# Nanobody variants against the bacterial toxin YoeB

The starting design is a 120-residue nanobody modelled against the bacterial toxin YoeB.

Target sequence: MEIFLTEEFQKRYQELPKTIQRKAEKRENLFHQNPFHPSLHTEKIEPKGKEVWSFRIDKRYRIFFRFIDGGKTLFLTVGPHDWIYKIRF

Starting binder sequence: EVQLLESGGGEVQPGGSLRLSCAASGFTLSSYIMSWYRQAPGKQREWVSVIFKSGITIYAESVKGRFTISRDNAKNTLYLQMSSLRAEDTAVYYCAKLNDDDGHVEVDYWGQGTLVTVKP

Modelled complex:
Amino acid sequence: MEIFLTEEFQKRYQELPKTIQRKAEKRENLFHQNPFHPSLHTEKIEPKGKEVWSFRIDKRYRIFFRFIDGGKTLFLTVGPHDWIYKIRF
Amino acid sequence: EVQLLESGGGEVQPGGSLRLSCAASGFTLSSYIMSWYRQAPGKQREWVSVIFKSGITIYAESVKGRFTISRDNAKNTLYLQMSSLRAEDTAVYYCAKLNDDDGHVEVDYWGQGTLVTVKP
């Protein structure tokens, strides 16, 4: 699985606390091994044709992403868990 | 009622090819996320590939470019075409039906598995 990062993701990632950045690296490695690993709590956020997903870094933060054609995965942004209910793409 | 029945495993030489099949019954295969997993002796079960309802496919890095996941909706059957096989591909291969109710994704049902042996 090849992962691509948007400018927004990179910017928001750098704004995260260092402890969260370290957790994110471990969670990204797990995602590479199995994107549907139970501990990631991978879920689909926008079923209405946008196909946006998220997986958990921890109880506070998630990575928001999309699966795209060509076997690629695009990381869109990273932010607080409650963005599941607020964020639109 | 839900059944997943894998077939097509066997012994093959390095560089060889096999096609695995997973016949599904009790549900419409194209209505669910379908995946292949494998488990080598003494190792944890690992994800291999997934096909989404839309038809988008994603692969583990270790198999990308060598394996192709596909489905035949008329036959309600999932496939894994394996080529350029290596000794490290030796494993029991499992078909999996994923459930995405309420947006959370988990394996719902596993097949019984089919053994692939790539001789050293």

Binder Val50 and Phe52 in CDR2, with Leu98 and Val105 in CDR3, gather around target Phe36, part of an aromatic patch that includes Trp53 and Phe67. The binder's framework meets target Met1, Glu2, Asn34 and Pro35, while CDR3 hydrogen-bonds along target Thr42 to Lys44. Numbering is sequential along each chain, with no antibody scheme applied.

All structures and binding outcomes here are computed predictions, not measurements. Each trial mutates the best design so far, called the reference, and is compared with it.

## Trial 1: p.Phe52Leu

Does p.Phe52Leu raise, lower or preserve binding to YoeB?

Prediction: It raises binding greatly and becomes the reference. Leu52 keeps the CDR2 contacts with target Phe36 and Phe67 but gives up Trp53, while binder Ile56 now reaches target Phe67. A smaller, branched hydrophobe may fit among these rings better than another ring does.

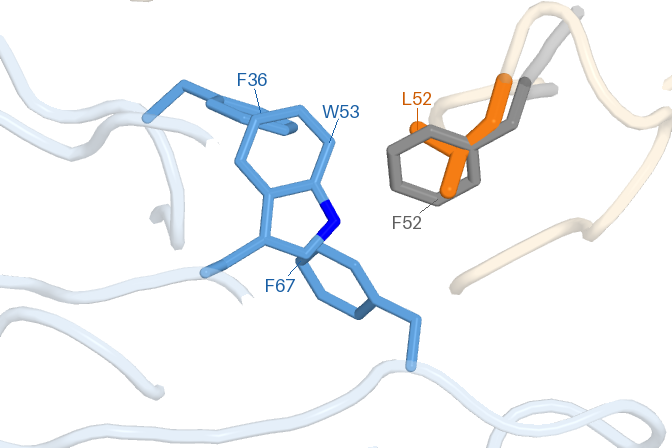
The p.Phe52Leu site, with the old side chain gray, the new one orange, and target Phe36, Trp53 and Phe67 blue. Each close-up shows one of several predicted models, with close polar atoms joined by dashes; the text follows the consensus of the predictions, so the two can differ.

## Trial 2: p.Ile58Asn and p.Asp101Gly

Do p.Ile58Asn and p.Asp101Gly leave binding intact?

Prediction: No, they impair it. In CDR2, Asn58 loses isoleucine's packing against target Met1, although it touches Phe67 and Gly71 and hydrogen-bonds to Thr73 and the Lys72 backbone. Binder Leu52 leaves target Phe36, and Gly101 in CDR3 makes no lasting contact. The polar bonds may not repay the lost hydrophobic packing, but neither mutation is tested alone.

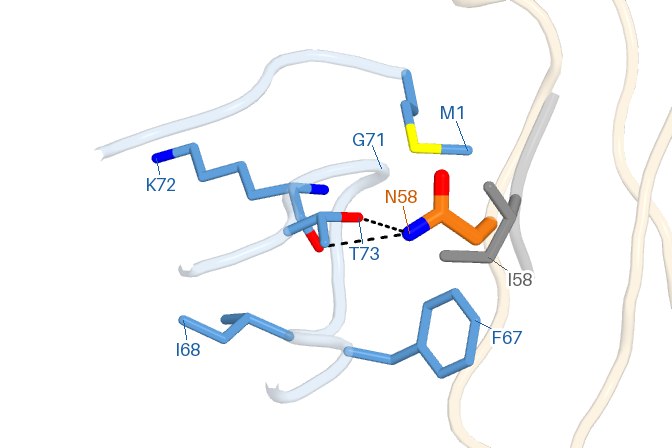
The p.Ile58Asn site with target Met1, Phe67, Gly71, Lys72 and Thr73.

## Trial 3: p.Leu52Ala and p.Asp100Thr

Would one anticipate weaker binding with p.Leu52Ala and p.Asp100Thr?

Prediction: Yes, much weaker binding is anticipated. The variant cannot be placed reliably, so its contacts are unknown. Alanine is probably too short to replace leucine against target Phe36 and Phe67. Binder Asp100 only grazes target Lys48 in the reference, though its replacement could also contribute.

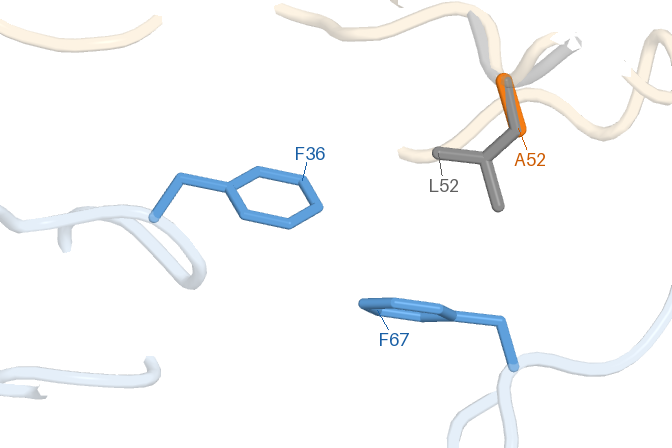
The p.Leu52Ala site, overlaid on the reference pose, with target Phe36 and Phe67.

## Trial 4: p.Thr57Ser and p.Asp100Glu

Is the variant with p.Thr57Ser and p.Asp100Glu an improvement over the reference?

Prediction: Yes, an improvement, and both mutations carry forward. In CDR3, Glu100 forms a salt bridge with target Lys44, plausibly because glutamate reaches farther than aspartate. Ser57 in CDR2 only brushes target Gly71, as threonine does, and binder Val105 loses its backbone bond to target Thr42. The bridge may explain the gain, but the mutations are not separated.

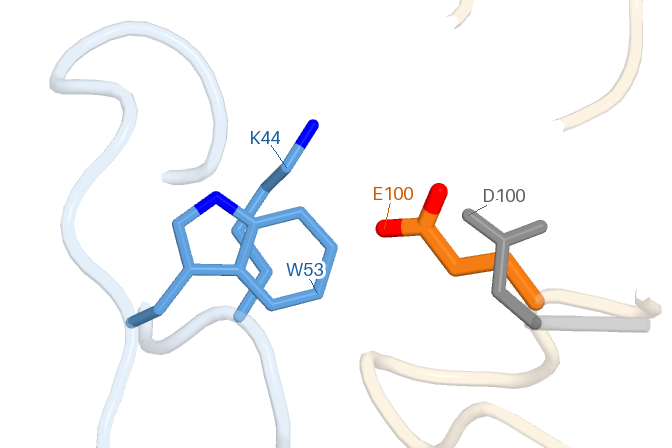
The p.Asp100Glu site with target Lys44 and Trp53.

## Trial 5: p.Asp102Trp and p.His104Lys

Do p.Asp102Trp and p.His104Lys raise, lower or preserve binding?

Prediction: They roughly preserve it, and the reference stays. Replacing Asp102 in CDR3 removes a negative charge near target Glu46, but tryptophan finds no stable partner. Binder Lys104 lacks histidine's hydrogen bond to target Glu43. The loop also loses its bonds to target Lys44 and regains the one to Thr42, so gains and losses may cancel.

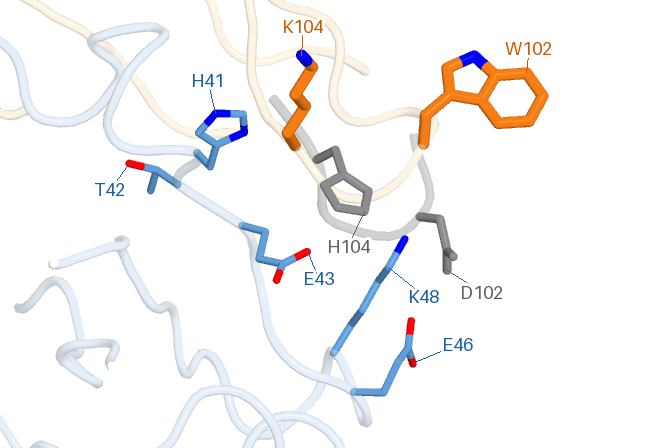
The p.His104Lys and p.Asp102Trp sites with target His41, Thr42, Glu43, Glu46 and Lys48.

## Trial 6: p.Asn99Gly and p.Asp101Ile

Do p.Asn99Gly and p.Asp101Ile leave binding intact?

Prediction: Yes, and they improve it, so both join the reference. Neither CDR3 position holds a steady contact with the target before or after. Elsewhere, binder Val105 recovers its backbone bond to target Thr42 and binder Glu106 meets target Pro38, while the bonds to target Lys44 disappear. The effect seems indirect, perhaps through a change in loop shape.

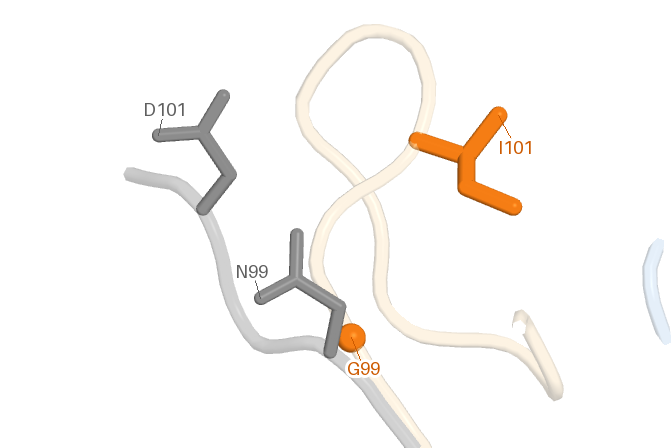
The p.Asn99Gly and p.Asp101Ile sites, with no target residue near enough to draw.

## Trial 7: p.Tyr59Trp and p.Leu98Trp

Would one expect the variant with p.Tyr59Trp and p.Leu98Trp to bind less well than the reference?

Prediction: Yes, far weaker binding is expected, and no dependable pose emerges. In the reference, binder Tyr59 bonds to target Met1 through its backbone, whereas binder Leu98 rests against target Phe36. Tryptophan could make the same backbone bond, so crowding at position 98 is the likelier cause, though unproven.

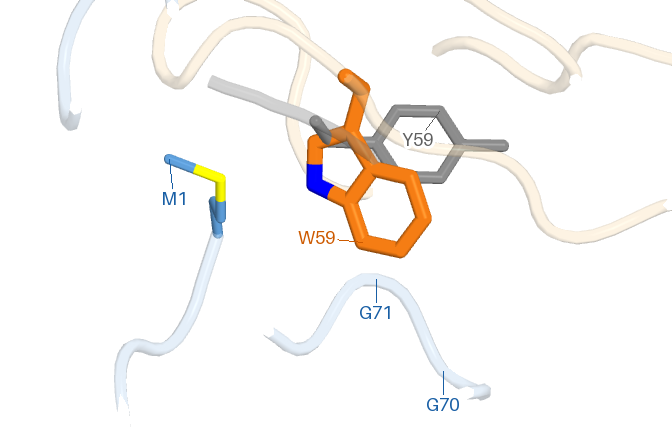
The p.Tyr59Trp site with target Met1, Gly70 and Gly71.

## Trial 8: p.Leu98Phe

Is p.Leu98Phe an improvement over the reference?

Prediction: No, it is a large step backward. This CDR3 position still touches target Phe36, and the only contact lost is between binder Glu106 and target Pro38. That hardly explains so large a drop. The rigid ring may fit poorly where leucine sits, in line with the tryptophan variant.

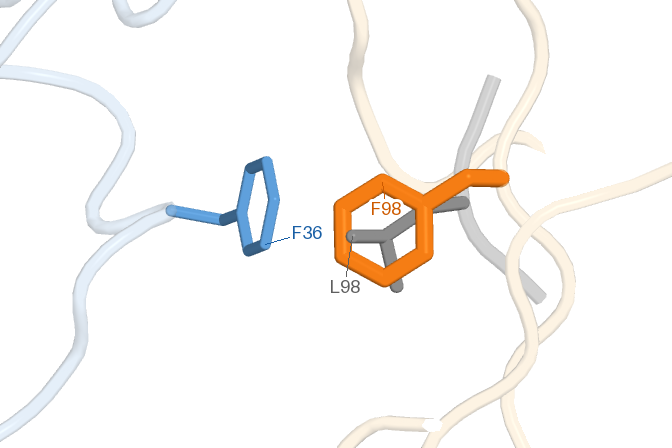
The p.Leu98Phe site with target Phe36.

## Trial 9: p.Ile33Met and p.Ile56Val

Do p.Ile33Met and p.Ile56Val raise, lower or preserve binding?

Prediction: They lower it sharply. Met33 in CDR1 retains isoleucine's contacts with target Phe36 and Trp53. In CDR2, the shorter Val56 keeps target Asp69 but no longer reaches Phe67 or Ile68. Lost hydrophobic packing is a plausible cause, although methionine's different shape and flexibility could matter too.

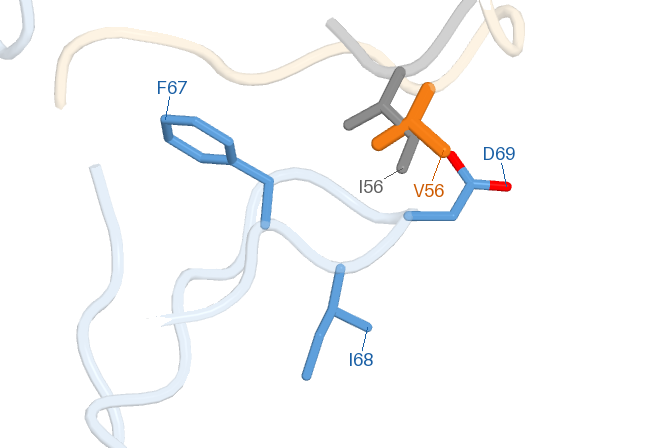
The p.Ile56Val site with target Phe67, Ile68 and Asp69.

## Trial 10: p.Val105Thr

Does p.Val105Thr leave binding intact?

Prediction: Yes, essentially untouched, and the reference keeps valine. Thr105 in CDR3 maintains the packing against target Phe36 and Trp53 and the backbone bond to Thr42. Threonine has nearly the same branched shape as valine, which probably explains why its hydroxyl is tolerated.

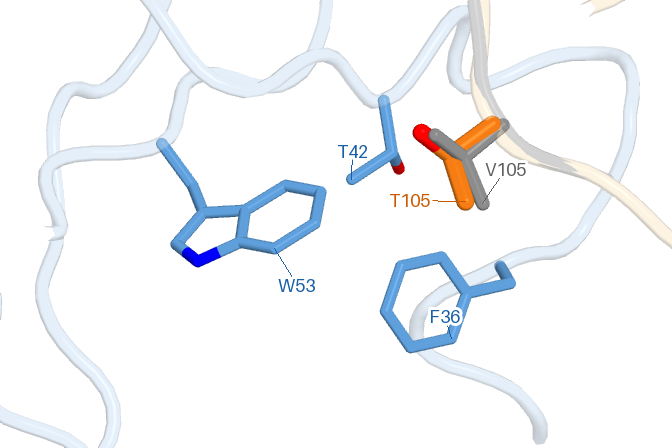
The p.Val105Thr site with target Phe36, Thr42 and Trp53.

## Trial 11: p.His104Gln

Would one anticipate weaker binding with p.His104Gln?

Prediction: Yes, weaker binding is anticipated. Gln104 in CDR3 still lies against target His41 and even adds a hydrogen bond to it, but binder Glu106 loses target Pro38. Histidine's ring may support the loop better, and a new hydrogen bond need not help when water offers the same.

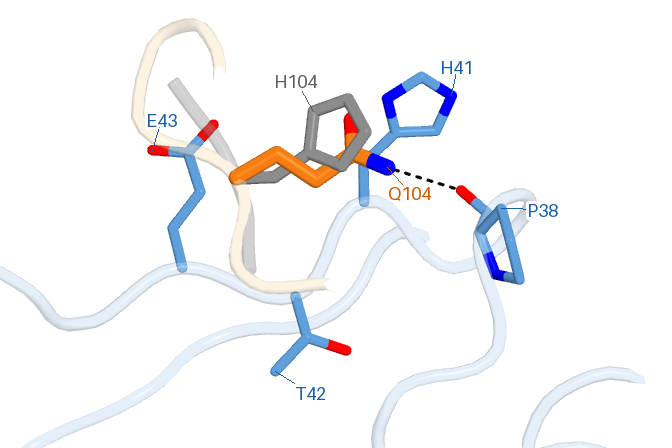
The p.His104Gln site with target Pro38, His41, Thr42 and Glu43.

## Trial 12: p.Leu52Asn and p.His104Leu

Is the variant with p.Leu52Asn and p.His104Leu an improvement?

Prediction: No, it is a major step backward, with no trustworthy placement on the target. Asparagine would put a polar amide against target Phe36 and Phe67, while leucine would replace the ring beside target His41. Either mutation could be costly, and their effects cannot be separated.

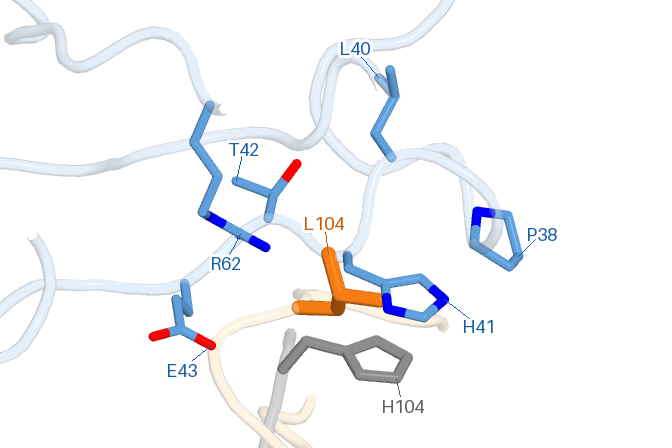
The p.His104Leu site, overlaid on the reference pose, with target Pro38, His41, Thr42 and Glu43.

## Trial 13: p.Leu52Tyr and p.Gly103His

Do p.Leu52Tyr and p.Gly103His raise, lower or preserve binding?

Prediction: They lower it greatly, and the modelled pose is too uncertain to interpret. Tyrosine would bring bulk and a hydroxyl to target Phe36 and Phe67. Binder Gly103 only skims target Glu43 in the reference, but replacing glycine could restrict how CDR3 bends.

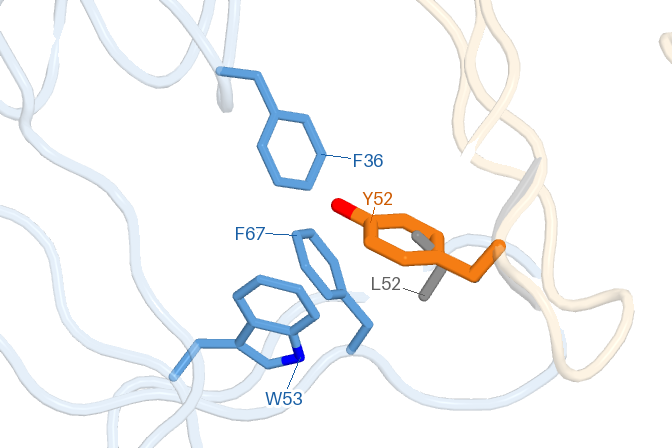
The p.Leu52Tyr site, overlaid on the reference pose, with target Phe36, Trp53 and Phe67.

## Trial 14: p.Val50Ile and p.Glu106Thr

Do p.Val50Ile and p.Glu106Thr leave binding intact?

Prediction: No, they impair it. Ile50 in CDR2 keeps target Phe36 and extends to Phe67, which binder Ile56 ceases to touch. In CDR3, Thr106 trades glutamate's packing against target Pro38 for a hydrogen bond to the Phe36 backbone. The new contacts may displace better ones, though neither mutation can be singled out.

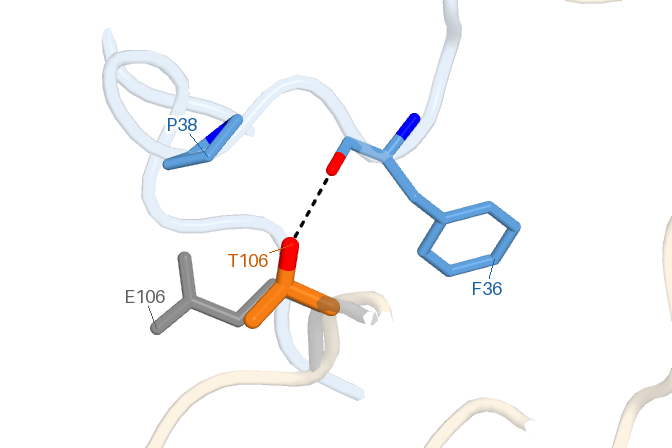
The p.Glu106Thr site with target Phe36 and Pro38.

## Trial 15: p.Leu52Tyr and p.Glu106Tyr

Would one expect p.Leu52Tyr with p.Glu106Tyr to weaken binding?

Prediction: Yes, much weaker binding is expected. Without a reliable pose, the fate of the reference contacts with target Phe36, Phe67 and Pro38 is unknown. Binder Tyr52 now fares badly alongside different mutations, which suggests a poor fit, although a bulky ring at binder position 106 may add to the loss.

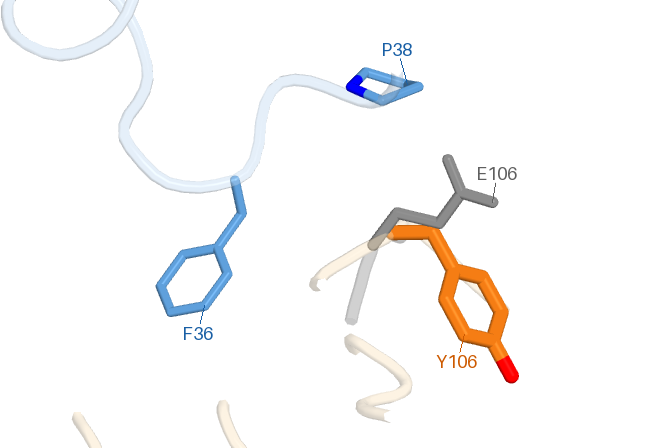
The p.Glu106Tyr site, overlaid on the reference pose, with target Phe36 and Pro38.

## Trial 16: p.Leu52Phe and p.Val105Thr

Is the variant with p.Leu52Phe and p.Val105Thr an improvement over the reference?

Prediction: No, it is a step backward. Binder Phe52 regains target Trp53, but binder Ile33 loses target Phe36 and binder Ile56 loses target Phe67. Binder Thr105 keeps valine's contacts and is about neutral alone in trial 10. Phenylalanine is therefore the likely cause, perhaps by crowding its neighbours.

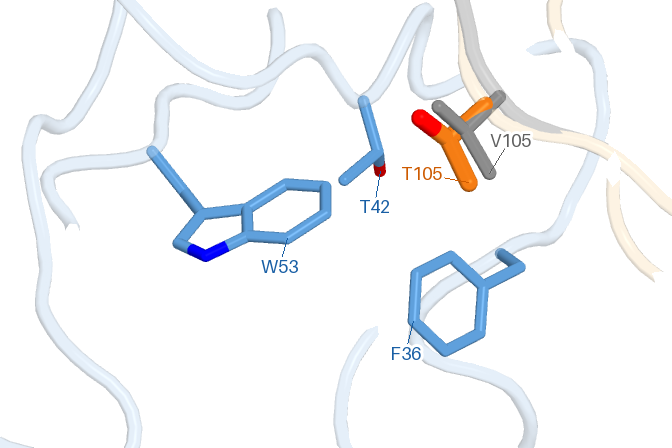
The p.Val105Thr site with target Phe36, Thr42 and Trp53.

## The best design and what YoeB wants from a binder

The highest-ranked variant comes from trial 6 and carries p.Phe52Leu, p.Thr57Ser, p.Asn99Gly, p.Asp100Glu and p.Asp101Ile. It is predicted to bind far better than the start, with a confidently modelled interface in which binder Glu100 pairs with target Lys48.

Final binder sequence: EVQLLESGGGEVQPGGSLRLSCAASGFTLSSYIMSWYRQAPGKQREWVSVILKSGISIYAESVKGRFTISRDNAKNTLYLQMSSLRAEDTAVYYCAKLGEIDGHVEVDYWGQGTLVTVKP

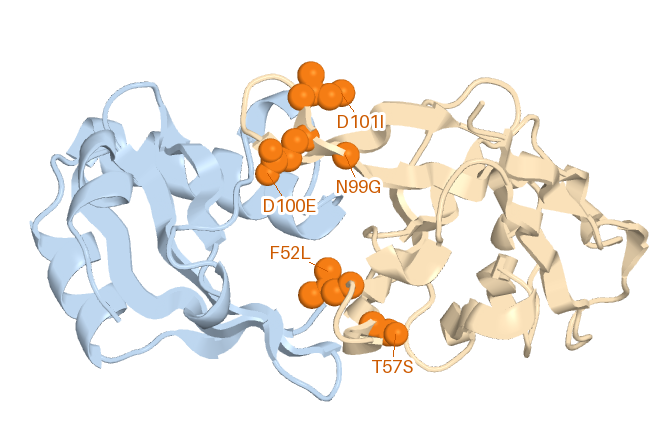
The whole final complex, with the target pale blue, the binder pale orange, and side chains that differ from the start as orange spheres.

The predictions favor closely fitted aliphatic side chains over target Phe36, Trp53 and Phe67. The clearest preferences are for leucine at binder positions 52 and 98. Paired mutations give less direct support for keeping binder Ile33, Val50, Ile56 and Ile58, while position 105 accepts valine or threonine.

Around that patch, the predictions favor binder His104 beside target His41 and, more tentatively, binder Glu106 against target Pro38. Binder Ser57 with Glu100, and Gly99 with Ile101, are supported only as pairs. The framework contacts made by binder Tyr37, Trp47, Glu61 and Lys64 remain untested.

The predictions argue against aromatic rings at binder positions 52 and 98 and, less certainly, against tiny or polar residues at 52 and a shorter side chain at 56. They also disfavor giving up packing for extra hydrogen bonds, as the variants with binder Asn58, Gln104 and Thr106 do.